Designing an antibody Fv against bacterial holo-[acyl-carrier-protein] synthase

This site on holo-[acyl-carrier-protein] synthase mixes positively charged arginines with aromatic and aliphatic side chains, on a largely helical surface. A binder has to cover the oily parts while leaving the charges with partners or access to water. All structures and changes in binding described here come from computer prediction, with no laboratory measurement.

Target sequence: MTNIGIDLVKISRIQHAVERWGDRFLKRVFSSQEIDYCYQKKGRAIYASLAARFAAKEAFIKAVSEHVQEPVSWKDCEIGILEGGKPTLLVSECFRKQLFDANLQVSLSHDGDYAIALVFLNIQSHK

Starting antibody: VH: QVQLQQPGAELVKPGASVKLSCKASGYTFTQFIMHWVKQRPGHGLEWIGEIVPLLDLPNYNEKIQKKATLTADKSSSTAFMQLSSLTSEDSAVYYCARSENLEYPDVWGAGTTVTVSS VL: DILLTQSPAILSVSPGERVSFSCRASQSVSDYLHWYQQRTNGSPRLLIKYASESVSGIPSRFSGSGSGTDFTLSINSVESEDIANYYCQQGYSVQLTFGSGTKLEIK

Structure prediction before any mutation:
């Protein structure tokens, strides 16, 4: 069984939120690892990287919503970086168990004032 | 003159849903946060959650059973709270309240009195 | 979850007296502690922010003090319009909480 979530986010809206609300906004949405990774970048690339991760979390929620029994928090999904810079999804143990350790994949991109994320969910049936 | 306009009352039947509105005026809606607070008769204040309208980003009180869904319409400067599966324990006044910085509400609406009865 | 305990539940004083309201947090909230007044049939009104900072439009008879876990709201000369419930609220956590409240009565 497969499902797809997609989300598109204005980078400037993420930038405005960070400028307005600072660390309290960041820590509410992103893990410390995500924040540290994004802030290694410079200038606009910081906000593009944050926006892409925000989009990925939204895309994850859309992809899994019919397969979980409670609302998904933004911190139930974290975007990690594999060797070579490839993004990956790290999911909280509670939801990982509900999804039967399903194969989750993520792809991120940005251009102009937009960041986009796609999450691919593949649940392997055991029945 | 910052104002948060809420309907005065809603009468609903058990098991039903209601969608409460909070229309903001006198400030830039997307530069602030909207909180929702419950107060049962003779009781104190209970924080339900908040929404960041700029991002359509809610955050809910983790210590209570989730009955609320928070949304915002940026074009009408209106925040919404939908309450579902209502019981008599949901009869209360529901306030919306604005905050600048995710830390404390500074301007409050007059509240909507929700009465759940058959 | 940060619990805010207010004591006593009811304060009864004469006009012109000084009164103090106590709020205790279950863990440190630094100075992210705020105070509200709610008159009967009214909405809450912000009185003090960040433990001790004044709020525009609030009478100078209201003041706040404390940090960490122990906080006090004071009215240096109580007036009849001060009959209300008083609540503390912490904003240290992203999970906001309110205290149980203290009712002020005037003899």
């Amino acid at each position: 069984m497969t499902n797809i979530g997609i989300d598109l986010v204005k980078i400037s809206r993420i930038q405005h939120a960070v400028e307005r609300w600072g660390d309290r906004f960041l820590k509410r949405v992103f893990s410390s690892q995500e924040i540290d990774y994004c802030y290694q970048k410079k200038g606009r690339a910081i906000y593009a990287s944050l926006a892409a991760r925000f989009a990925a979390k939204e895309a994850f929620i859309k992809a899994v919503s019919e397969h979980v029994q409670e609302p998904v928090s933004w911190k139930d999904c974290e975007i990690g970086i594999l060797e070579g810079g490839k993004p990956t999804l790290l999911v909280s143990e509670c939801f990982r168990k509900q999804l039967f350790d399903a194969n989750l994949q993520v792809s991120l991109s940005h251009d102009g004032d937009y960041a986009i994320a796609l999450v691919f969910l593949n649940i392997q049936s055991h029945k | 003159q910052v104002q948060l306009q809420q309907p005065g009352a809603e009468l609903v039947k058990p098991g039903a849903s209601v969608k409460l509105s909070c229309k903001a005026s006198g400030y830039t809606f997307t530069q602030f946060i909207m909180h929702w607070v419950k107060q049962r008769p003779g009781h104190g204040l209970e924080w339900i959650g908040e929404i960041v309208p700029l991002l359509d980003l809610p955050n809910y009180n983790e210590k209570i059973q989730k009955k609320a869904t928070l949304t915002a319409d940026k074009s009408s400067s209106t925040a919404f709270m939908q309450l579902s599966s209502l019981t008599s324990e949901d009869s209360a006044v529901y306030y919306c309240a604005r905050s600048e910085n995710l830390e404390y509400p500074d301007v409050w609406g007059a509240g909507t009195t929700v009465t759940v009865s058959s | 979850d940060i619990l805010l305990t207010q004591s006593p539940a009811i304060l009864s004083v004469s006009p012109g007296e000084r009164v103090s309201f106590s709020c205790r947090a279950s863990q440190s909230v630094s100075d992210y502690l705020h105070w509200y007044q709610q008159r009967t049939n009214g909405s809450p009104r912000l009185l003090i922010k960040y433990a001790s900072e004044s709020v525009s439009g609030i009478p100078s008879r209201f003041s706040g003090s404390g940090s960490g876990t122990d906080f006090t709201l004071s009215i240096n000369s109580v007036e009849s319009e001060d009959i209300a419930n008083y609540y503390c609220q912490q904003g240290y956590s992203v999970q906001l909480t309110f205290g149980s409240g203290t009712k002020l009565e005037i003899k």

Numbering is sequential along each chain. Antibody residues are marked VH or VL, and all others belong to the target. Each design is made from, and compared with, the best design so far.

1. In CDR-H2, VH Leu55 rests against Arg13, Ile14, Phe25 and Phe54, and VH Pro58 against Trp74. If you tried VH p.Leu55Val + p.Pro58Arg, what would you anticipate for binding? Result: A large predicted improvement, and both replacements are carried forward. The valine keeps all of leucine's partners. The arginine forms a salt bridge with the target's Glu58 and a backbone hydrogen bond to Trp74. Pairing with that acid plausibly helps, though the replacements are not separated.

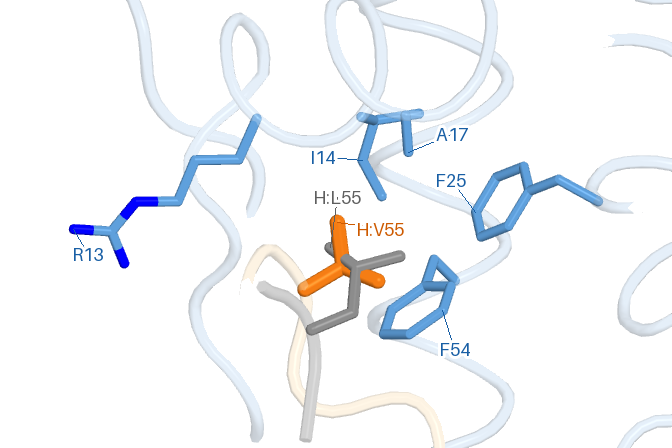
VH p.Leu55Val among Arg13, Ile14, Phe25 and Phe54, with the old side chain gray, the new one orange and target residues blue. Dashes in these pictures mark polar contacts in a single prediction; a bond that most other predictions lack is treated as absent in the text.

2. VH Glu100 in CDR-H3 makes a backbone hydrogen bond to Trp21, while VL Tyr92 in CDR-L3 only grazes Arg24. Is VH p.Glu100Val + VL p.Tyr92Lys expected to bind worse than the best design so far? Result: Yes, far worse. The valine keeps the hydrogen bond, the lysine finds no steady partner, and CDR-H2 loses packing against Arg13 and Ile14. Removing an acid and adding a base may both be unwelcome near so many arginines.

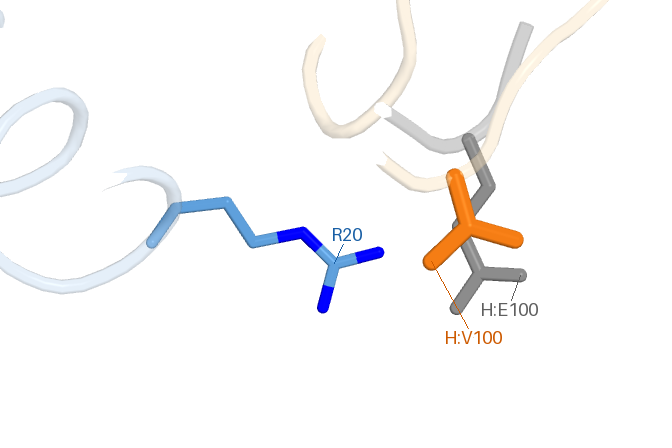
VH p.Glu100Val beside Arg20.

3. VH Arg58 pairs with the target's Glu58 and bonds to Trp74. Should VH p.Arg58Asn be considered a downgrade? Result: Yes, a large predicted downgrade. Asparagine loses both interactions and merely brushes Trp74. It is probably too short to reach the acid and too small and polar to compensate by covering the tryptophan.

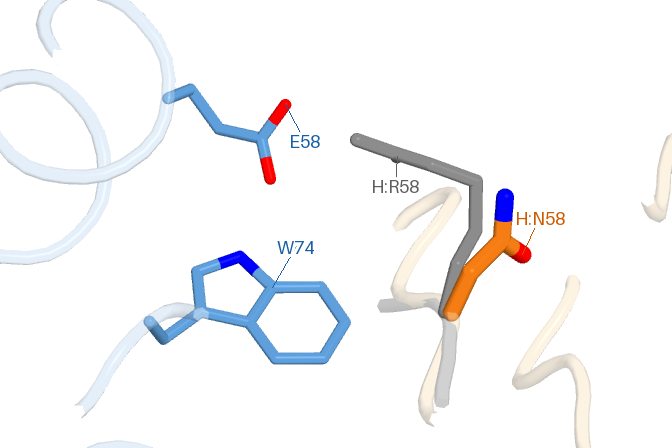
VH p.Arg58Asn near the target's Glu58 and Trp74.

4. VH Gln31 in CDR-H1 lies near Arg20, with a backbone hydrogen bond to it, and VH Glu103 in CDR-H3 packs and forms a salt bridge with Arg24. Is VH p.Gln31Glu + p.Glu103Tyr beneficial, detrimental or neutral? Result: Beneficial in the prediction, and both are carried forward. VH Glu31 keeps the backbone bond, and adds packing and a salt bridge with Arg20 plus a hydrogen bond to His16. The tyrosine lies against Arg24 without a charge pair. The acid may be more useful in its new location, though either replacement could contribute.

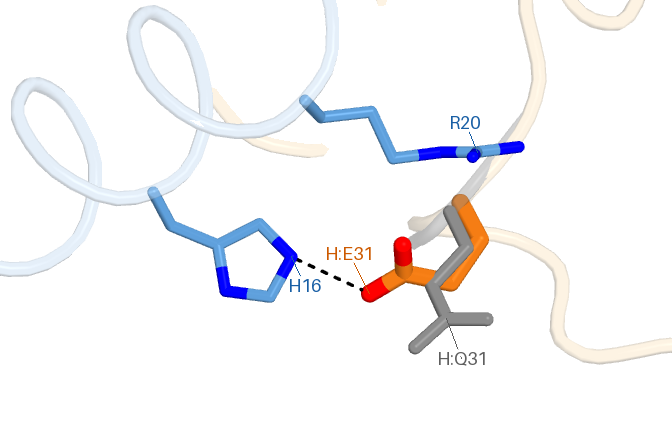
VH p.Gln31Glu beside His16 and Arg20.

5. VH Phe32 in CDR-H1 has only glancing contact with Arg20 and Trp21. What would you anticipate from VH p.Phe32Leu? Result: A decline in predicted binding. Leucine touches the target just as lightly, but neighbouring VH Glu31 stops packing against Arg20. The ring may matter as a support for the loop.

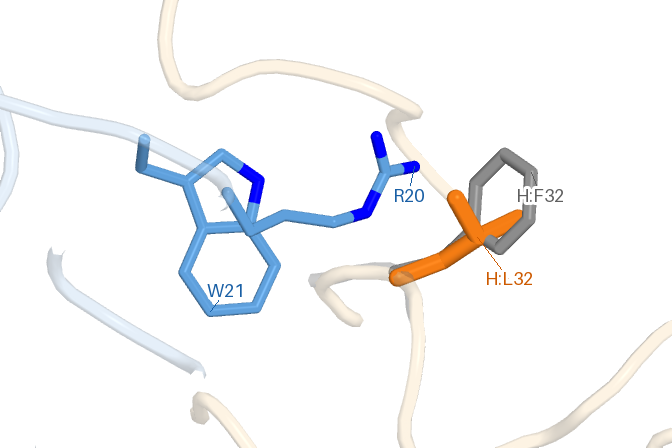
VH p.Phe32Leu near Arg20 and Trp21.

6. VH Asp56 in CDR-H2 skims the target's Glu58 and Trp74, and VH Glu100 has its backbone bond to Trp21. Is VH p.Asp56Lys + p.Glu100Tyr predicted to bind worse? Result: Yes, it is worse. The lysine gains no salt bridge. The tyrosine keeps the bond and adds packing and a backbone bond with Arg20, while VH Glu31 loses its packing there. Competition for Arg20, or the loss of two acids, could be responsible.

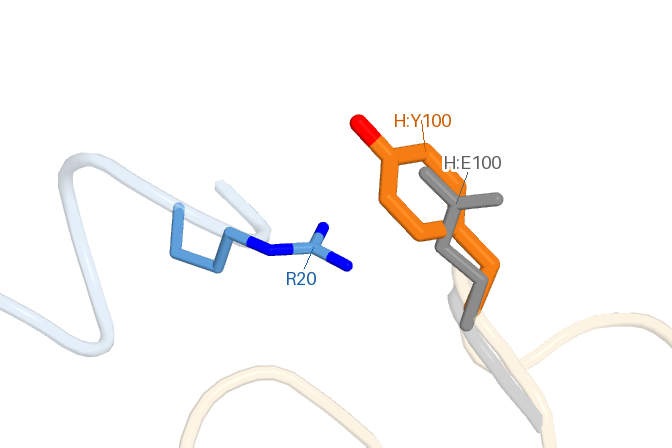
VH p.Glu100Tyr beside Arg20.

7. Next to VH Arg58, with its links to the target's Glu58 and Trp74, VH Asn59 lightly touches Arg28 and Trp74. Would VH p.Arg58Ala + p.Asn59Asp count as a downgrade? Result: Yes, a large predicted downgrade. The model cannot place this antibody with confidence, so its contacts cannot be interpreted. Losing the arginine is a likely cause, given design 3, but the aspartate's part is unknown.

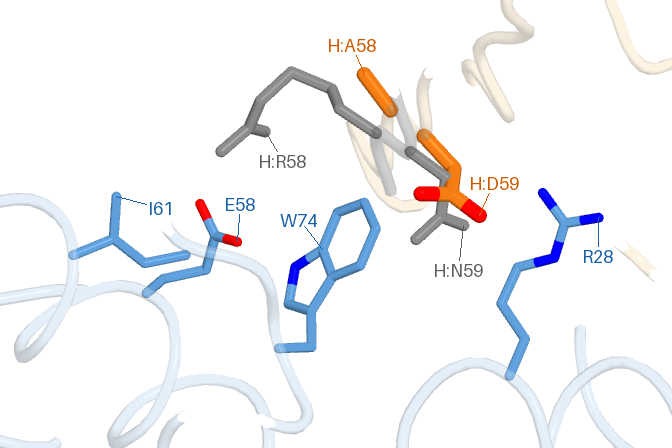
VH p.Arg58Ala + p.Asn59Asp with the target's Arg28, Glu58, Ile61 and Trp74.

8. VH Arg58 engages the target's Glu58 and Trp74, and VH Tyr103 leans on Arg24. Which label fits VH p.Arg58Pro + p.Tyr103Glu, a return to the starting residues: beneficial, detrimental or neutral? Result: Strongly detrimental to predicted binding. The salt bridge to Arg24 returns, but proline only grazes Trp74, and CDR-H2 loses packing against Ile14, Arg28 and Phe54. The regained charge pair apparently cannot offset a loosened CDR-H2.

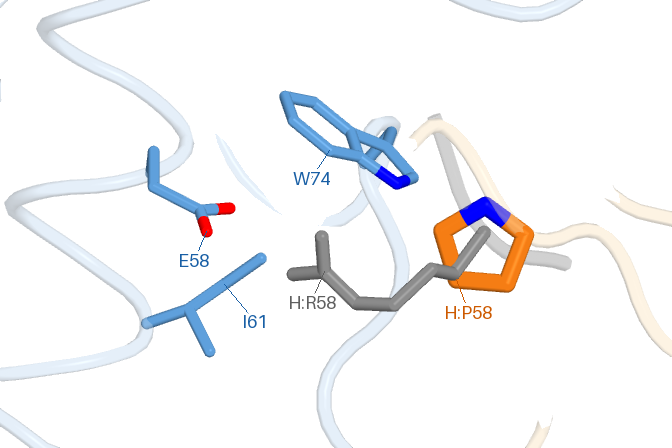
VH p.Arg58Pro near the target's Glu58, Ile61 and Trp74.

9. VH Leu102 in CDR-H3 nestles among Trp21, Arg24, Phe25 and Arg28, with backbone hydrogen bonds to both arginines. What would you expect from VH p.Leu102Ile? Result: A predicted decline. Isoleucine still meets Trp21 and the arginines, but loses Phe25 and both bonds. As the two residues are the same size, branching next to the backbone may be what fits poorly.

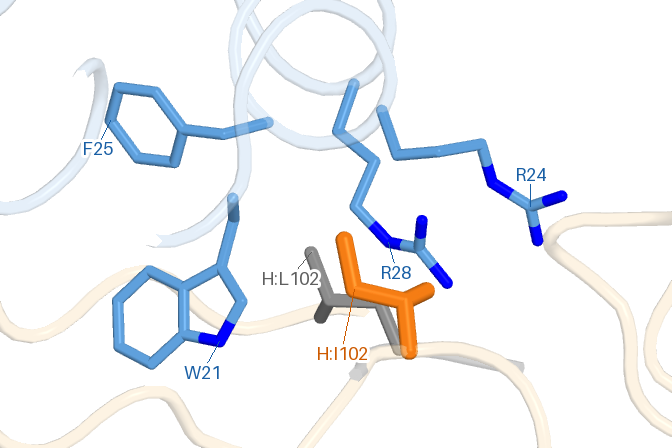
VH p.Leu102Ile among Trp21, Arg24, Phe25 and Arg28.

10. VH Leu102 again starts with those packing partners and backbone bonds. Is VH p.Leu102Phe expected to bind worse? Result: No, it is predicted to bind better and is carried forward. Phenylalanine keeps and loses the same contacts as isoleucine, so these alone do not explain the difference. A flat ring may simply lie better against tryptophan and the planar, charged ends of arginines.

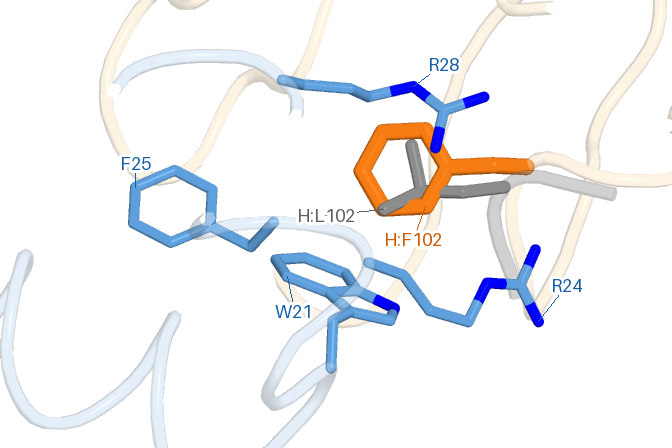
VH p.Leu102Phe among Trp21, Arg24, Phe25 and Arg28.

11. VH Val52 in CDR-H2 touches Trp21, and VH Phe102 lies against Trp21, Arg24 and Arg28. Should VH p.Val52Trp + p.Phe102Asp be considered a downgrade? Result: Yes, a predicted downgrade. The tryptophan extends to Phe25 and Arg28, and the aspartate forms salt bridges with Arg24 and Arg28 but leaves Trp21. VH Leu57 also loses Phe54. The cost of stripping water from an acid, or crowding by the tryptophan, may outweigh the added contacts.

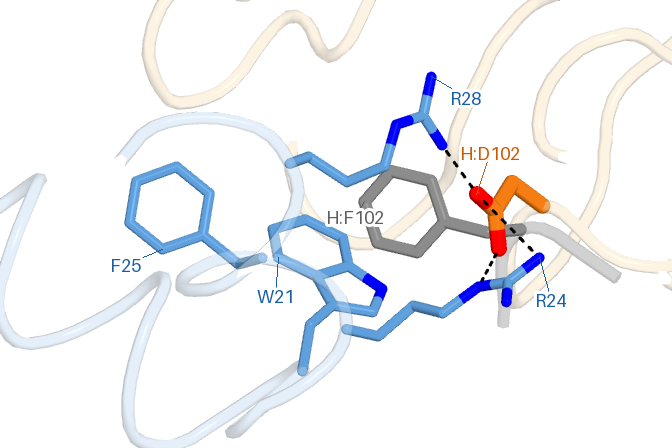
VH p.Phe102Asp among Trp21, Arg24, Phe25 and Arg28.

12. VH Glu100 bonds to Trp21 through the backbone, and VH Phe102 covers Trp21, Arg24 and Arg28. Is VH p.Glu100His + p.Phe102Leu beneficial, detrimental or neutral? Result: Very detrimental, by prediction. Leucine recovers its earlier contacts and histidine adds a backbone bond to Arg20, while VH Glu31 loses packing there. Undoing design 10 presumably explains part of the drop, and removing the acid may deepen it.

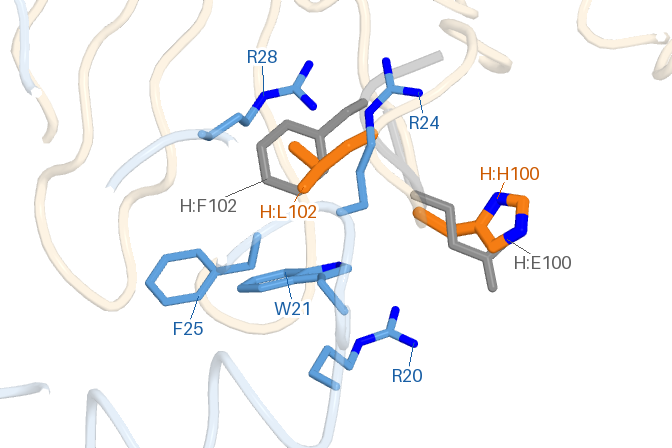
VH p.Glu100His + p.Phe102Leu with Arg20, Trp21, Arg24, Phe25 and Arg28.

13. VH Tyr103 rests on Arg24. If you tried VH p.Tyr103Glu by itself, what would you anticipate? Result: Essentially no predicted change, and the tyrosine stays. Glutamate keeps the packing and adds a salt bridge, while VH Glu31 loses packing against Arg20. Ring and acid seem to serve about equally here, which points to VH Glu31 for the gain in design 4 and to the proline for the loss in design 8.

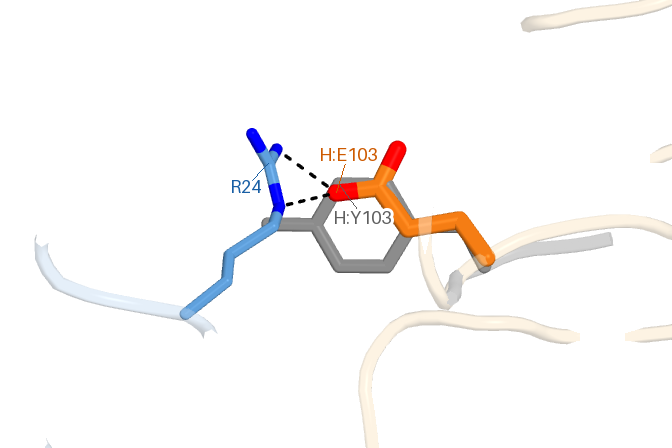
VH p.Tyr103Glu beside Arg24.

14. VH Arg58 holds the target's Glu58 and Trp74, while VH Phe102 meets Trp21, Arg24 and Arg28. Is VH p.Arg58Ser + p.Phe102Trp predicted to bind worse? Result: Yes, much worse. Serine keeps the backbone bond to Trp74 but not the salt bridge, and tryptophan adds contact with Phe25. The backbone bond alone seems insufficient for a small residue at VH 58, although the bulkier ring may share the blame.

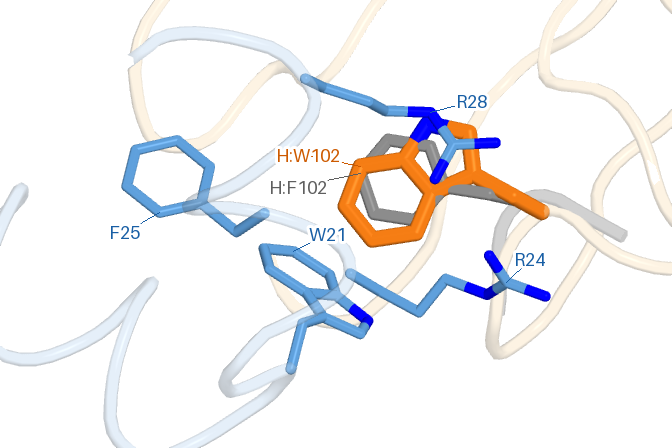
VH p.Phe102Trp among Trp21, Arg24, Phe25 and Arg28.

15. With the same two residues starting from the same contacts, is VH p.Arg58Pro + p.Phe102Leu a downgrade? Result: Yes, a large one in the model. Proline rests on Trp74 without the salt bridge or backbone bond, and leucine regains Phe25 and its backbone bonds. Both reverse replacements from earlier improvements, so each probably contributes.

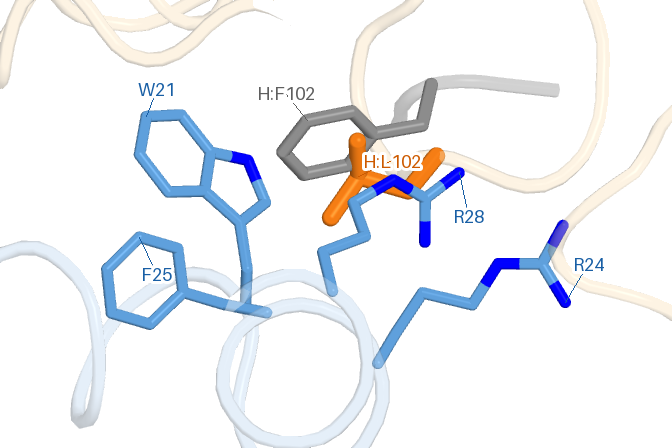
VH p.Phe102Leu among Trp21, Arg24, Phe25 and Arg28.

16. VH Phe32 brushes Arg20 and Trp21, and VH Phe102 sits against Trp21, Arg24 and Arg28. Which label suits VH p.Phe32Leu + p.Phe102Trp: beneficial, detrimental or neutral? Result: Strongly detrimental to modelled binding. The leucine remains peripheral, VH Glu31 again loses packing against Arg20, and the tryptophan reaches Phe25. The drop exceeds that for the leucine alone in design 5, hinting that tryptophan is oversized here.

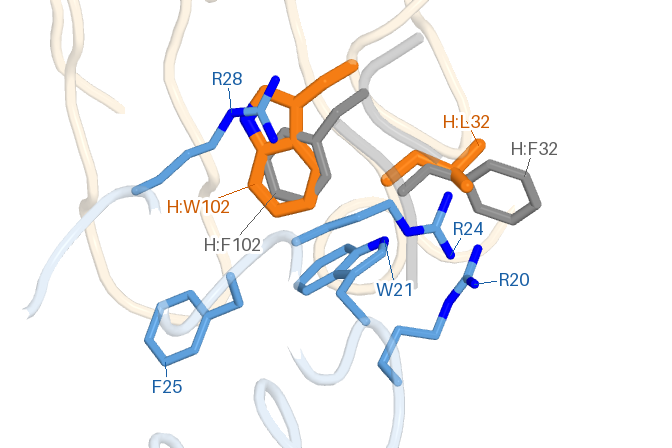
VH p.Phe32Leu + p.Phe102Trp with Arg20, Trp21, Arg24, Phe25 and Arg28.

17. VH Arg58 is linked to the target's Glu58 and Trp74, and VL Val94 in CDR-L3 touches Arg28. What would you anticipate from VH p.Arg58Phe + VL p.Val94Phe? Result: Essentially no predicted change, and neither is kept. VH Phe58 gives up the salt bridge but keeps the backbone bond and packs against Trp74, while VL Phe94 contacts both Lys27 and Arg28. Aromatic packing at either or both positions may make up for the charge pair.

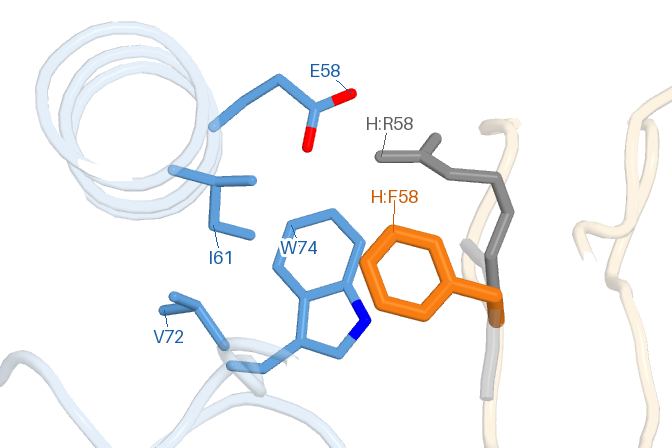
VH p.Arg58Phe with the target's Glu58, Ile61, Val72 and Trp74.

The best overall is design 10, which carries VH p.Gln31Glu + p.Leu55Val + p.Pro58Arg + p.Leu102Phe + p.Glu103Tyr. It has a confidently modelled interface and is predicted to bind far better than the starting antibody.

Final sequence: VH: QVQLQQPGAELVKPGASVKLSCKASGYTFTEFIMHWVKQRPGHGLEWIGEIVPLVDLRNYNEKIQKKATLTADKSSSTAFMQLSSLTSEDSAVYYCARSENFYYPDVWGAGTTVTVSS VL: DILLTQSPAILSVSPGERVSFSCRASQSVSDYLHWYQQRTNGSPRLLIKYASESVSGIPSRFSGSGSGTDFTLSINSVESEDIANYYCQQGYSVQLTFGSGTKLEIK

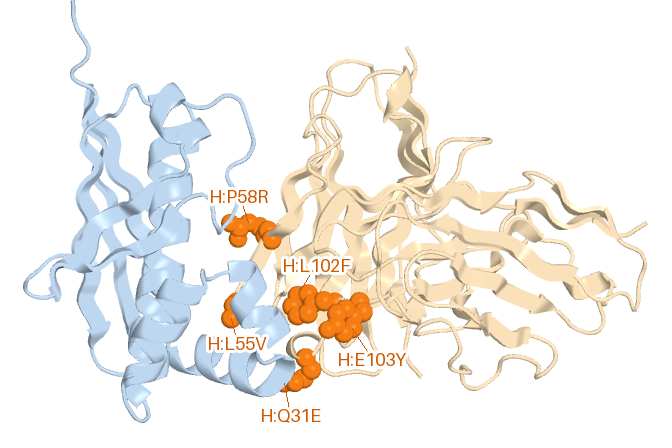
The final complex, with the target pale blue, the antibody pale orange and side chains that differ from the start as orange spheres.

What, then, does this target want? The predictions favor an interface carried mainly by VH. In CDR-H2, aliphatic VH Leu54, Val55 and Leu57 cover the patch around Ile14, Ala17, Phe25 and Phe54, while arginine at VH 58 links to the target's Glu58 and Trp74. Phenylalanine there holds level only as tested, alongside VL Phe94. Among Trp21, Arg24 and Arg28, phenylalanine at VH 102 outperforms leucine and isoleucine. An acid at VH 31 suits Arg20 and His16, with VH Phe32 apparently supporting it, and VH 103 accepts tyrosine or glutamate.

The predictions argue against small residues or proline at VH 58 and leucine at VH 32. With less certainty, because these come only from paired replacements, they also discourage giving up VH Glu100, introducing lysine at VH 56 or VL 92, and placing aspartate or tryptophan at VH 102. Extra contacts or salt bridges do not by themselves bring better predicted binding.